Designing a minibinder against a bacterial four-helix bundle protein

The starting design is a 72-residue minibinder, and its target is a bacterial four-helix bundle protein. All structures and outcomes here are computed: binding is assessed from models of the complex, with nothing measured.

Target sequence: MIKSPIIKQSFDLEERTLKFAKQVFNLCGQVVQNIINKEIISQVVRSSGSVGANYREANDAVSKKDFTHRMKIARKEAKETHYWLQLLEETNPALKNKVKEVLQEALELKKILSAIVNKTH

Starting design: MTDEEIEKILAELLKDFSWKNINKGFNIMQRVAEEHGINLFDLDEDDIEDFKKYFKEYLDEHGFNLDDDDDE

A model of the two together, with the target as the first chain:
């Protein structure tokens, strides 16, 4: 890793979840537009954006209960995003390698959010 | 290592951080892991013990607040 650009080595989860949503949006822009893909795109765009949105709401929480509640929602959205990406992979084999990269990030985000929820539970 | 096991390890590493500081705690974890070439999402038992040591050393050196802070 090049040491001069430090942003990737020390970015926070707000930035990481934003980057994740952008990766999903970019992937969806490459998908053939048919009835099945349109539905998957609609769902995964919503769910992927919701991960970061709920994470940011958690960072503004006024209590531990509010924080945990928002983190549980973010985790749910990460799990849902992972599922829609699996469907997108199945219906779009030409994009399989690109989808796998985003699938891995969705899984890592779910693990991070689960760890946070488990800690505050 | 299963996803559930990884999740528990990550949660334990954050156990001393207050809920207000979890974001900072995780950012530090990512930094320390990267500096030592450890993948937090593909840990083996040797990596776990090494990472715990490096993480504690980093926190001690930089004086981050580890106290459990219950804001009621």
């Amino acid at each position: 890793m090049i040491k001069s650009p430090i942003i990737k080595q020390s970015f926070d989860l707000e930035e990481r979840t934003l980057k994740f949503a952008k990766q999903v949006f970019n992937l969806c822009g490459q998908v053939v537009q048919n009835i099945i893909n349109k539905e998957i795109i609609s769902q995964v765009v919503r769910s992927s954006g919701s991960v970061g949105a709920n994470y940011r709401e958690a960072n503004d929480a006024v209590s531990k209960k509010d924080f945990t509640h928002r983190m549980k929602i973010a985790r749910k959205e990460a799990k849902e995003t992972h599922y829609w990406l699996q469907l997108l992979e199945e219906t779009n084999p030409a994009l399989k390698n690109k989808v796998k990269e985003v699938l891995q990030e969705a899984l890592e985000l779910k693990k991070i959010l689960s760890a946070i929820v488990n800690k505050t539970h | 290592m299963t996803d559930e096991e990884i999740e528990k390890i990550l949660a334990e590493l954050l156990k001393d951080f207050s809920w207000k500081n979890i974001n900072k705690g995780f950012n530090i974890m990512q930094r320390v892991a990267e500096e030592h070439g450890i993948n937090l999402f593909d840990l083996d038992e040797d990596d776990i013990e090494d990472f715990k040591k490096y993480f504690k050393e980093y926190l001690d050196e930089h004086g981050f607040n580890l106290d459990d802070d219950d804001d009621e």

The binder's first helix lies along target residues K110 to K119, with salt bridges from D3 and E7. In the following loop, W19 rests against the target's A61, S63, K64 and F67. The second helix spans a surface that includes the target's F11, L13, Y55 and I116, and binder F41 reaches in from a later loop. Each trial makes substitutions in the running best, initially this design.

1. D3F+N27G+F41K alters three contact sites: D3 forms a salt bridge with target K111, N27 touches target F11 and D12, and F41 lies against target E108, K111 and I112. The variant scores far below the start and is dropped. The model cannot place it reliably. Losing a charge pair and an aromatic contact while putting glycine in a helix could all contribute.

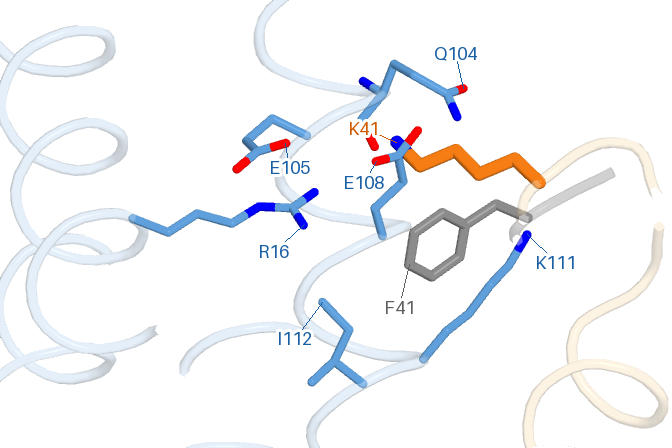
F41K near target E108, K111 and I112, with the variant laid onto the earlier pose (old side chain gray, new orange, target residues blue). The close-ups each come from a single predicted structure, whose polar contacts are dashed; the description keeps to bonds found in a majority of the models.

2. In E7V+F26M, the outgoing glutamate pairs with target K110 and touches K111 and S114, while the phenylalanine sits on target L13 and I112. The modelled interaction gets stronger, making this the running best. V7 gives up the salt bridge but adds target A115, and M26 keeps both hydrophobic partners. Better nonpolar fit may outweigh the lost charge pair, though neither substitution is tested alone.

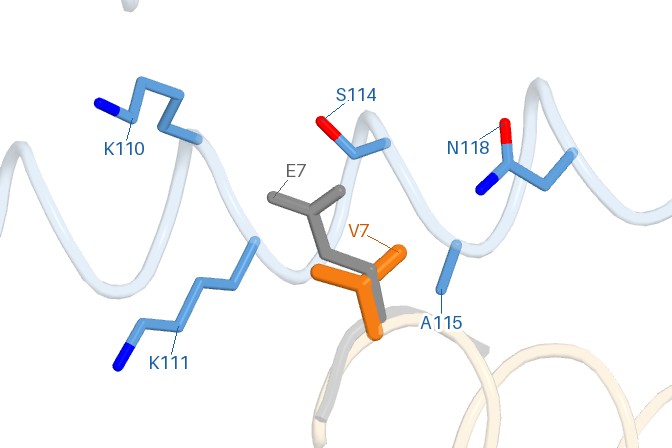
E7V beside target K110, K111, S114 and A115.

3. A11S+K15R+E34Q replaces residues that respectively touch target A115, graze K119, and contact K8 and F11. The variant scores level with the running best and is not kept. S11 hydrogen-bonds to the target backbone at A115 and K119, but Q34 loses target K8 and binder L10 loses A115. Gains and losses may cancel.

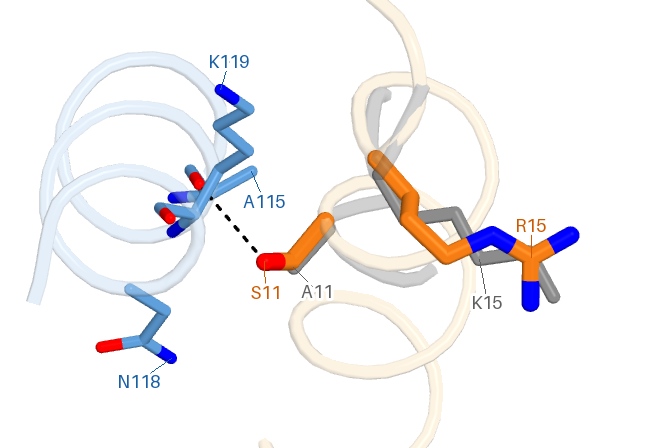
A11S and K15R with target A115, N118 and K119.

4. A11V enlarges the alanine facing target A115. It is predicted to stabilize the complex and is carried forward. Valine reaches both A115 and K119, while binder W19 picks up target T120. The extra methyl groups probably fill space beside the hydrocarbon stem of the lysine.

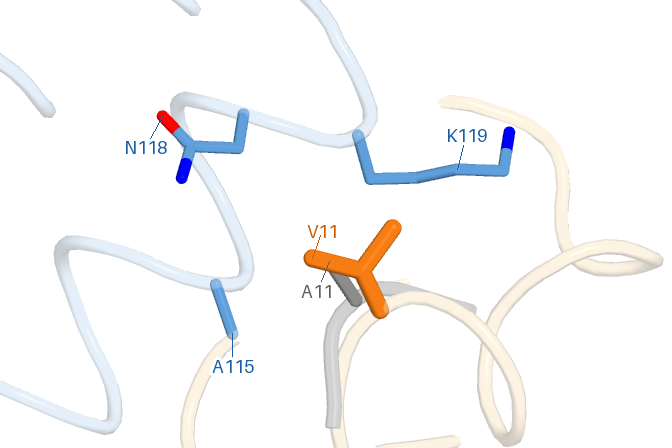
A11V with target A115, N118 and K119.

5. I22V trims a side chain that meets target F67, I116, K119 and T120. The substitution is predicted to be harmless but no help, so the running best stands. Valine keeps all but T120, and binder N23 loses its hydrogen bond to target Y55. The extra carbon of isoleucine seems dispensable.

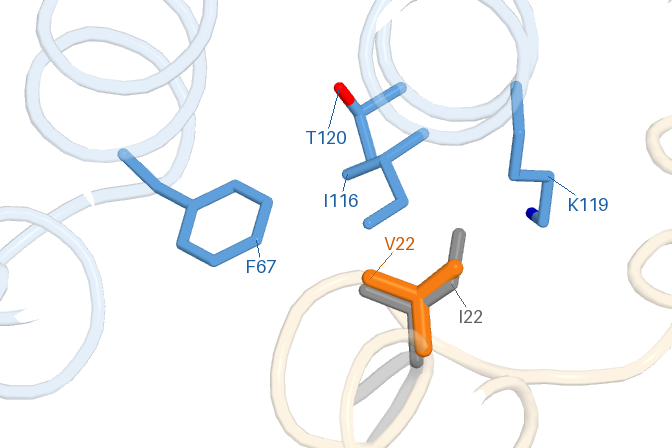
I22V among target F67, I116, K119 and T120.

6. K15E+N23T changes a lysine at the fringe of target K119 and an asparagine that hydrogen-bonds to target Y55 and N59 and touches F67. By the model, the variant is much less likely to bind, and it is set aside. T23 keeps all three neighbors but hydrogen-bonds only to N59, E15 remains peripheral, and binder W19 loses target T120. These small shifts do not readily explain so large a drop.

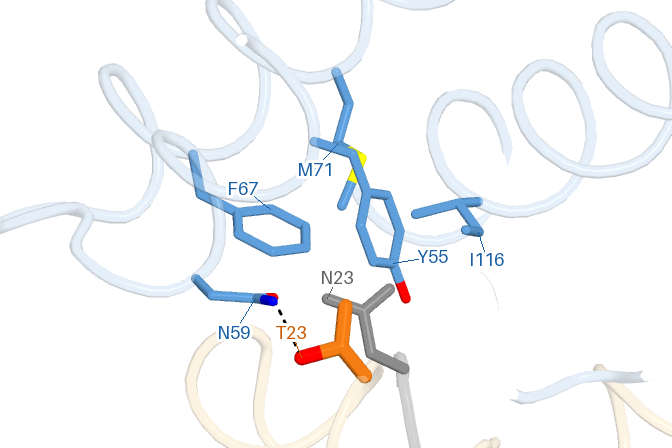
N23T with target Y55, N59 and F67.

7. I22V+N23T+E34S combines two earlier substitutions, at the target's F67/I116 patch and Y55/N59 pair, with replacement of a glutamate lying on target F11. The combination scores above the running best and takes its place. V22 holds F67, I116 and K119, T23 hydrogen-bonds to N59, and both S34 and binder Q30 touch F11. No single substitution can be credited. Since threonine is accommodated here, trial 6 probably reflects K15E or the different surroundings of T23.

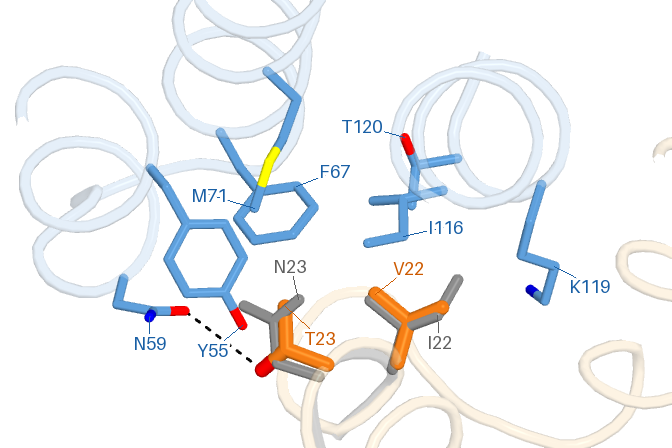
N23T and I22V with target Y55, N59, F67 and I116.

8. V7I+L14F+F41I varies three hydrophobic residues. V7 covers target K111, S114 and A115, L14 skims A115 and K119, and F41 meets E108, K111 and I112. The modelled interaction gets weaker, and the variant is dropped. F14 reaches target I116 and I41 retains the old partners, but I7 loses K111, binder V22 loses F67 and W19 loses T120. Added bulk on the first helix may disturb its neighbors' fit.

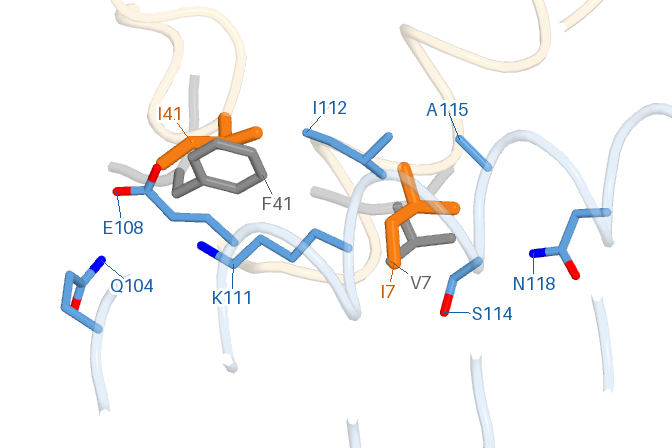
F41I and V7I with target E108, K111, I112, S114 and A115.

9. L10K+E35R introduces positive charges where leucine rests on target A115 and glutamate brushes target I6. The pair is predicted to destabilize the complex severely and is discarded. K10 still touches A115, R35 finds no lasting partner, and binder V7 loses target K111. A charge on the nonpolar A115 surface is a plausible cost.

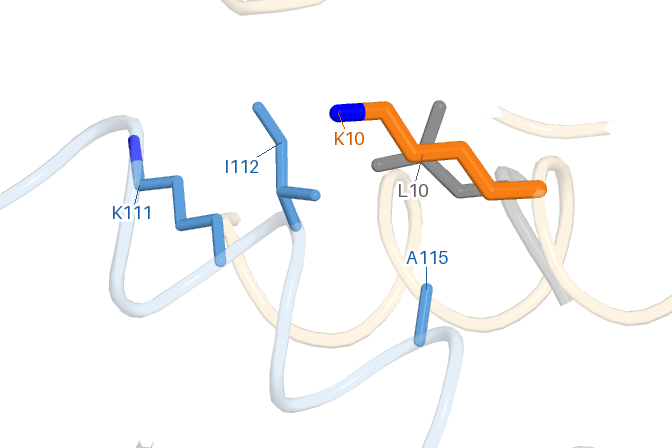
L10K with target K111, I112 and A115.

10. Q30M+K53E replaces a glutamine that touches target F11 and L13 and hydrogen-bonds to R16 and the F11 backbone, plus a lysine with no persistent target contact. The modelled interaction is about unchanged, and neither substitution is kept. M30 retains the packing without the hydrogen bonds, and E53 stays clear of the target. Hydrophobic contact may compensate for the lost bonds.

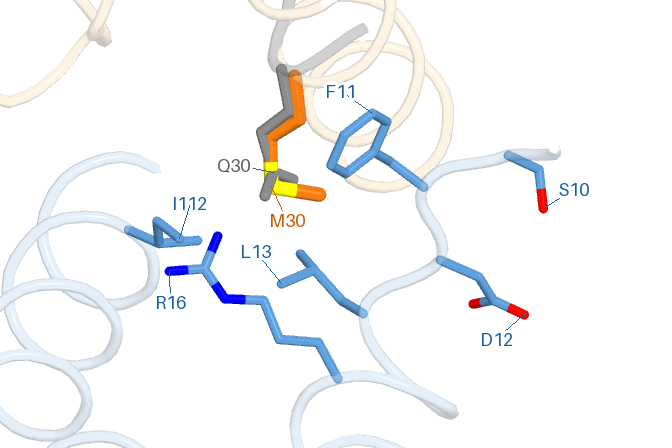
Q30M with target F11, L13 and R16.

11. V7E+V22A+N27F changes the valine on target K111, S114 and A115, the valine on F67, I116 and K119, and an asparagine that touches F11 and D12 and hydrogen-bonds to the L13 backbone. The set is predicted to be very harmful and goes no further. E7 touches only S114, without recovering its original salt bridge. A22 hardly reaches the target, F27 lacks the hydrogen bond, and binder T23 loses its bond to N59. The costs probably accumulate.

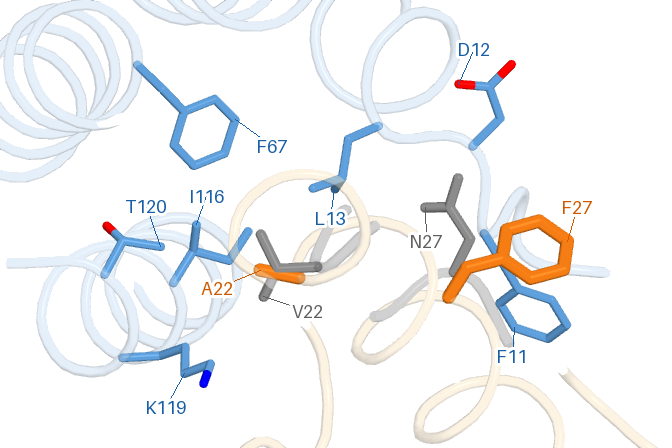
N27F and V22A with target F11, D12, L13, F67 and I116.

12. V7A+L14Y+R31I shrinks the valine beside target K111, S114 and A115, enlarges the marginal L14, and replaces an arginine that lies on target F11 and hydrogen-bonds to the target's I7 backbone. It scores far below the running best, which stays. A7 keeps only A115, Y14 merely grazes K119, and I31 retains F11 without the hydrogen bond. The first helix appears to slip, since binder D3 loses its salt bridge and V11 loses both partners.

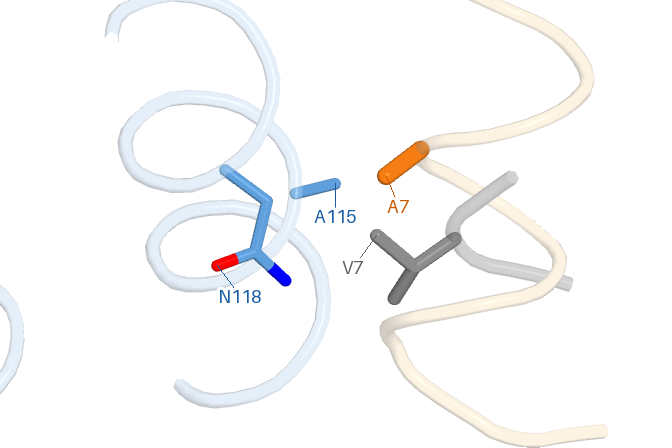
V7A near target A115 and N118, with the old binder laid onto the new pose.

13. S34Y puts an aromatic ring where serine touches target F11. The substitution is predicted to be neutral and is not adopted. Tyrosine meets the same F11 and gains no other partner, suggesting that this position is indifferent to size.

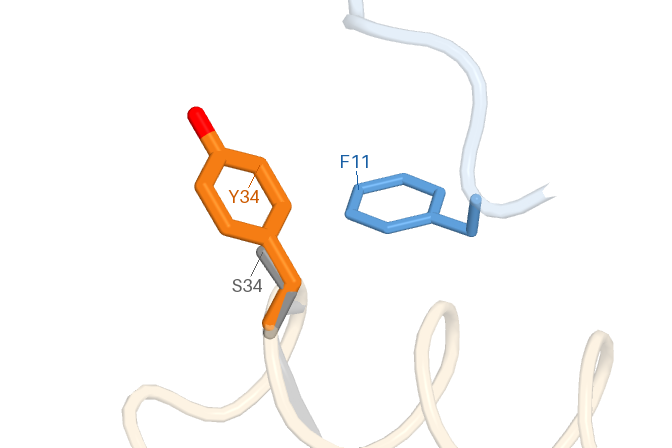
S34Y beside target F11.

14. L10E+F41L replaces the leucine on target A115 and the phenylalanine on target E108, K111 and I112. The modelled interaction gets much weaker, so the running best remains. E10 stays against A115, while L41 leaves I112 and reaches target Q104 and L107. As in trial 9, charge at position 10 is suspect, although losing the ring could also matter.

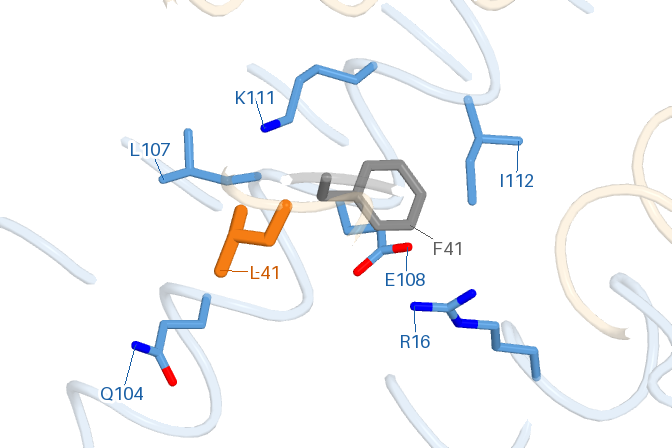
F41L with target Q104, L107, E108, K111 and I112.

15. V7I+L14P lengthens the valine on target K111, S114 and A115 and swaps the leucine skimming A115 and K119 for proline. The model makes binding far less likely, and neither is kept. I7 trades K111 for N118. The backbone of P14 hydrogen-bonds to K119, but binder F17 loses its own bond there and V11 loses A115. Proline probably distorts the end of the first helix.

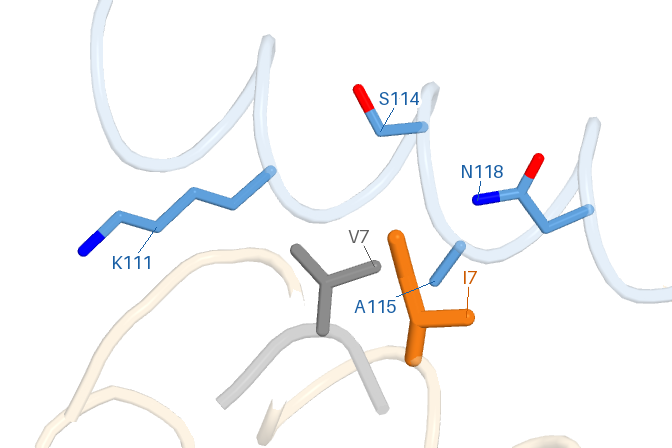
V7I with target K111, S114, A115 and N118.

16. V7D+M26I exchanges the valine on target K111, S114 and A115 and the methionine on target L13 and I112. The variant is predicted to destabilize the complex and is dropped. D7 makes a hydrogen bond to target N118 in place of its packing, and I26 trades L13 for I116. One polar contact may not repay the lost nonpolar fit.

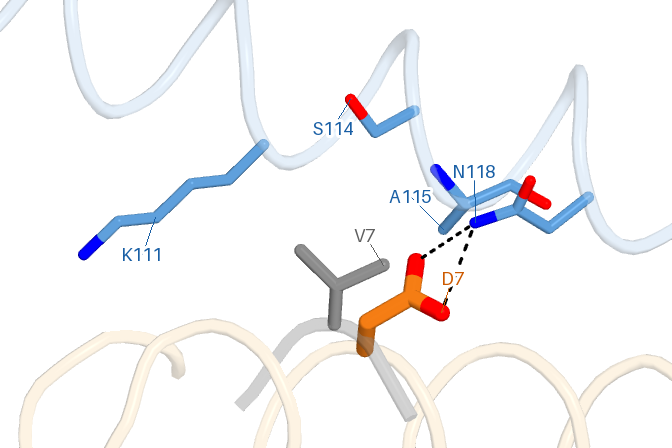
V7D with target K111, S114, A115 and N118.

The overall best comes from trial 7 and carries E7V+A11V+I22V+N23T+F26M+E34S. It scores far above the starting design, and its interface is predicted with confidence.

Final design: MTDEEIVKILVELLKDFSWKNVTKGMNIMQRVASEHGINLFDLDEDDIEDFKKYFKEYLDEHGFNLDDDDDE

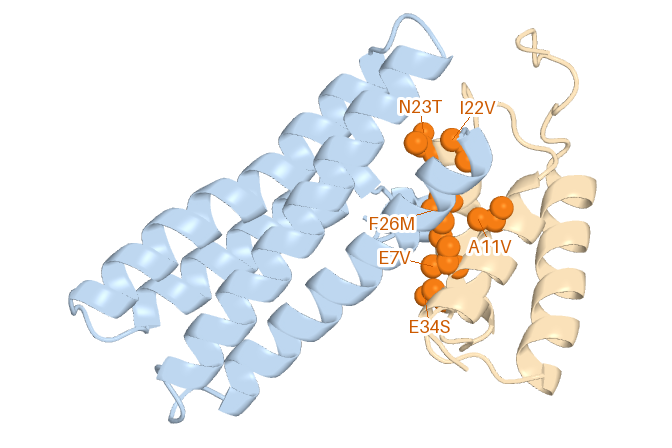
The final complex, with the target pale blue, the binder pale orange and side chains that differ from the start as orange spheres.

What does this target want from a binder? The predictions favor compact nonpolar side chains along its K111 to K119 stretch: binder V7, L10 and V11, flanked by the D3 salt bridge. They favor valine or isoleucine at binder position 22 against target F67 and I116, and methionine at 26 bridging target L13 and I112. Binder W19, never varied, covers target F67, while F41 covers I112.

Polar contacts complete the modelled interface, with binder T23 bonding to target N59, and F17, N27, Q30 and R31 making hydrogen bonds that involve one backbone or the other. Position 34 looks permissive, and 30 appears to accept methionine.

The predictions argue against charge at binder positions 7 and 10, alanine at 7 or 22, rings or proline at 14, glutamate at 15, and replacing N27 or F41. These warnings all come from combined substitutions, so they are less certain than the predicted gain from A11V alone.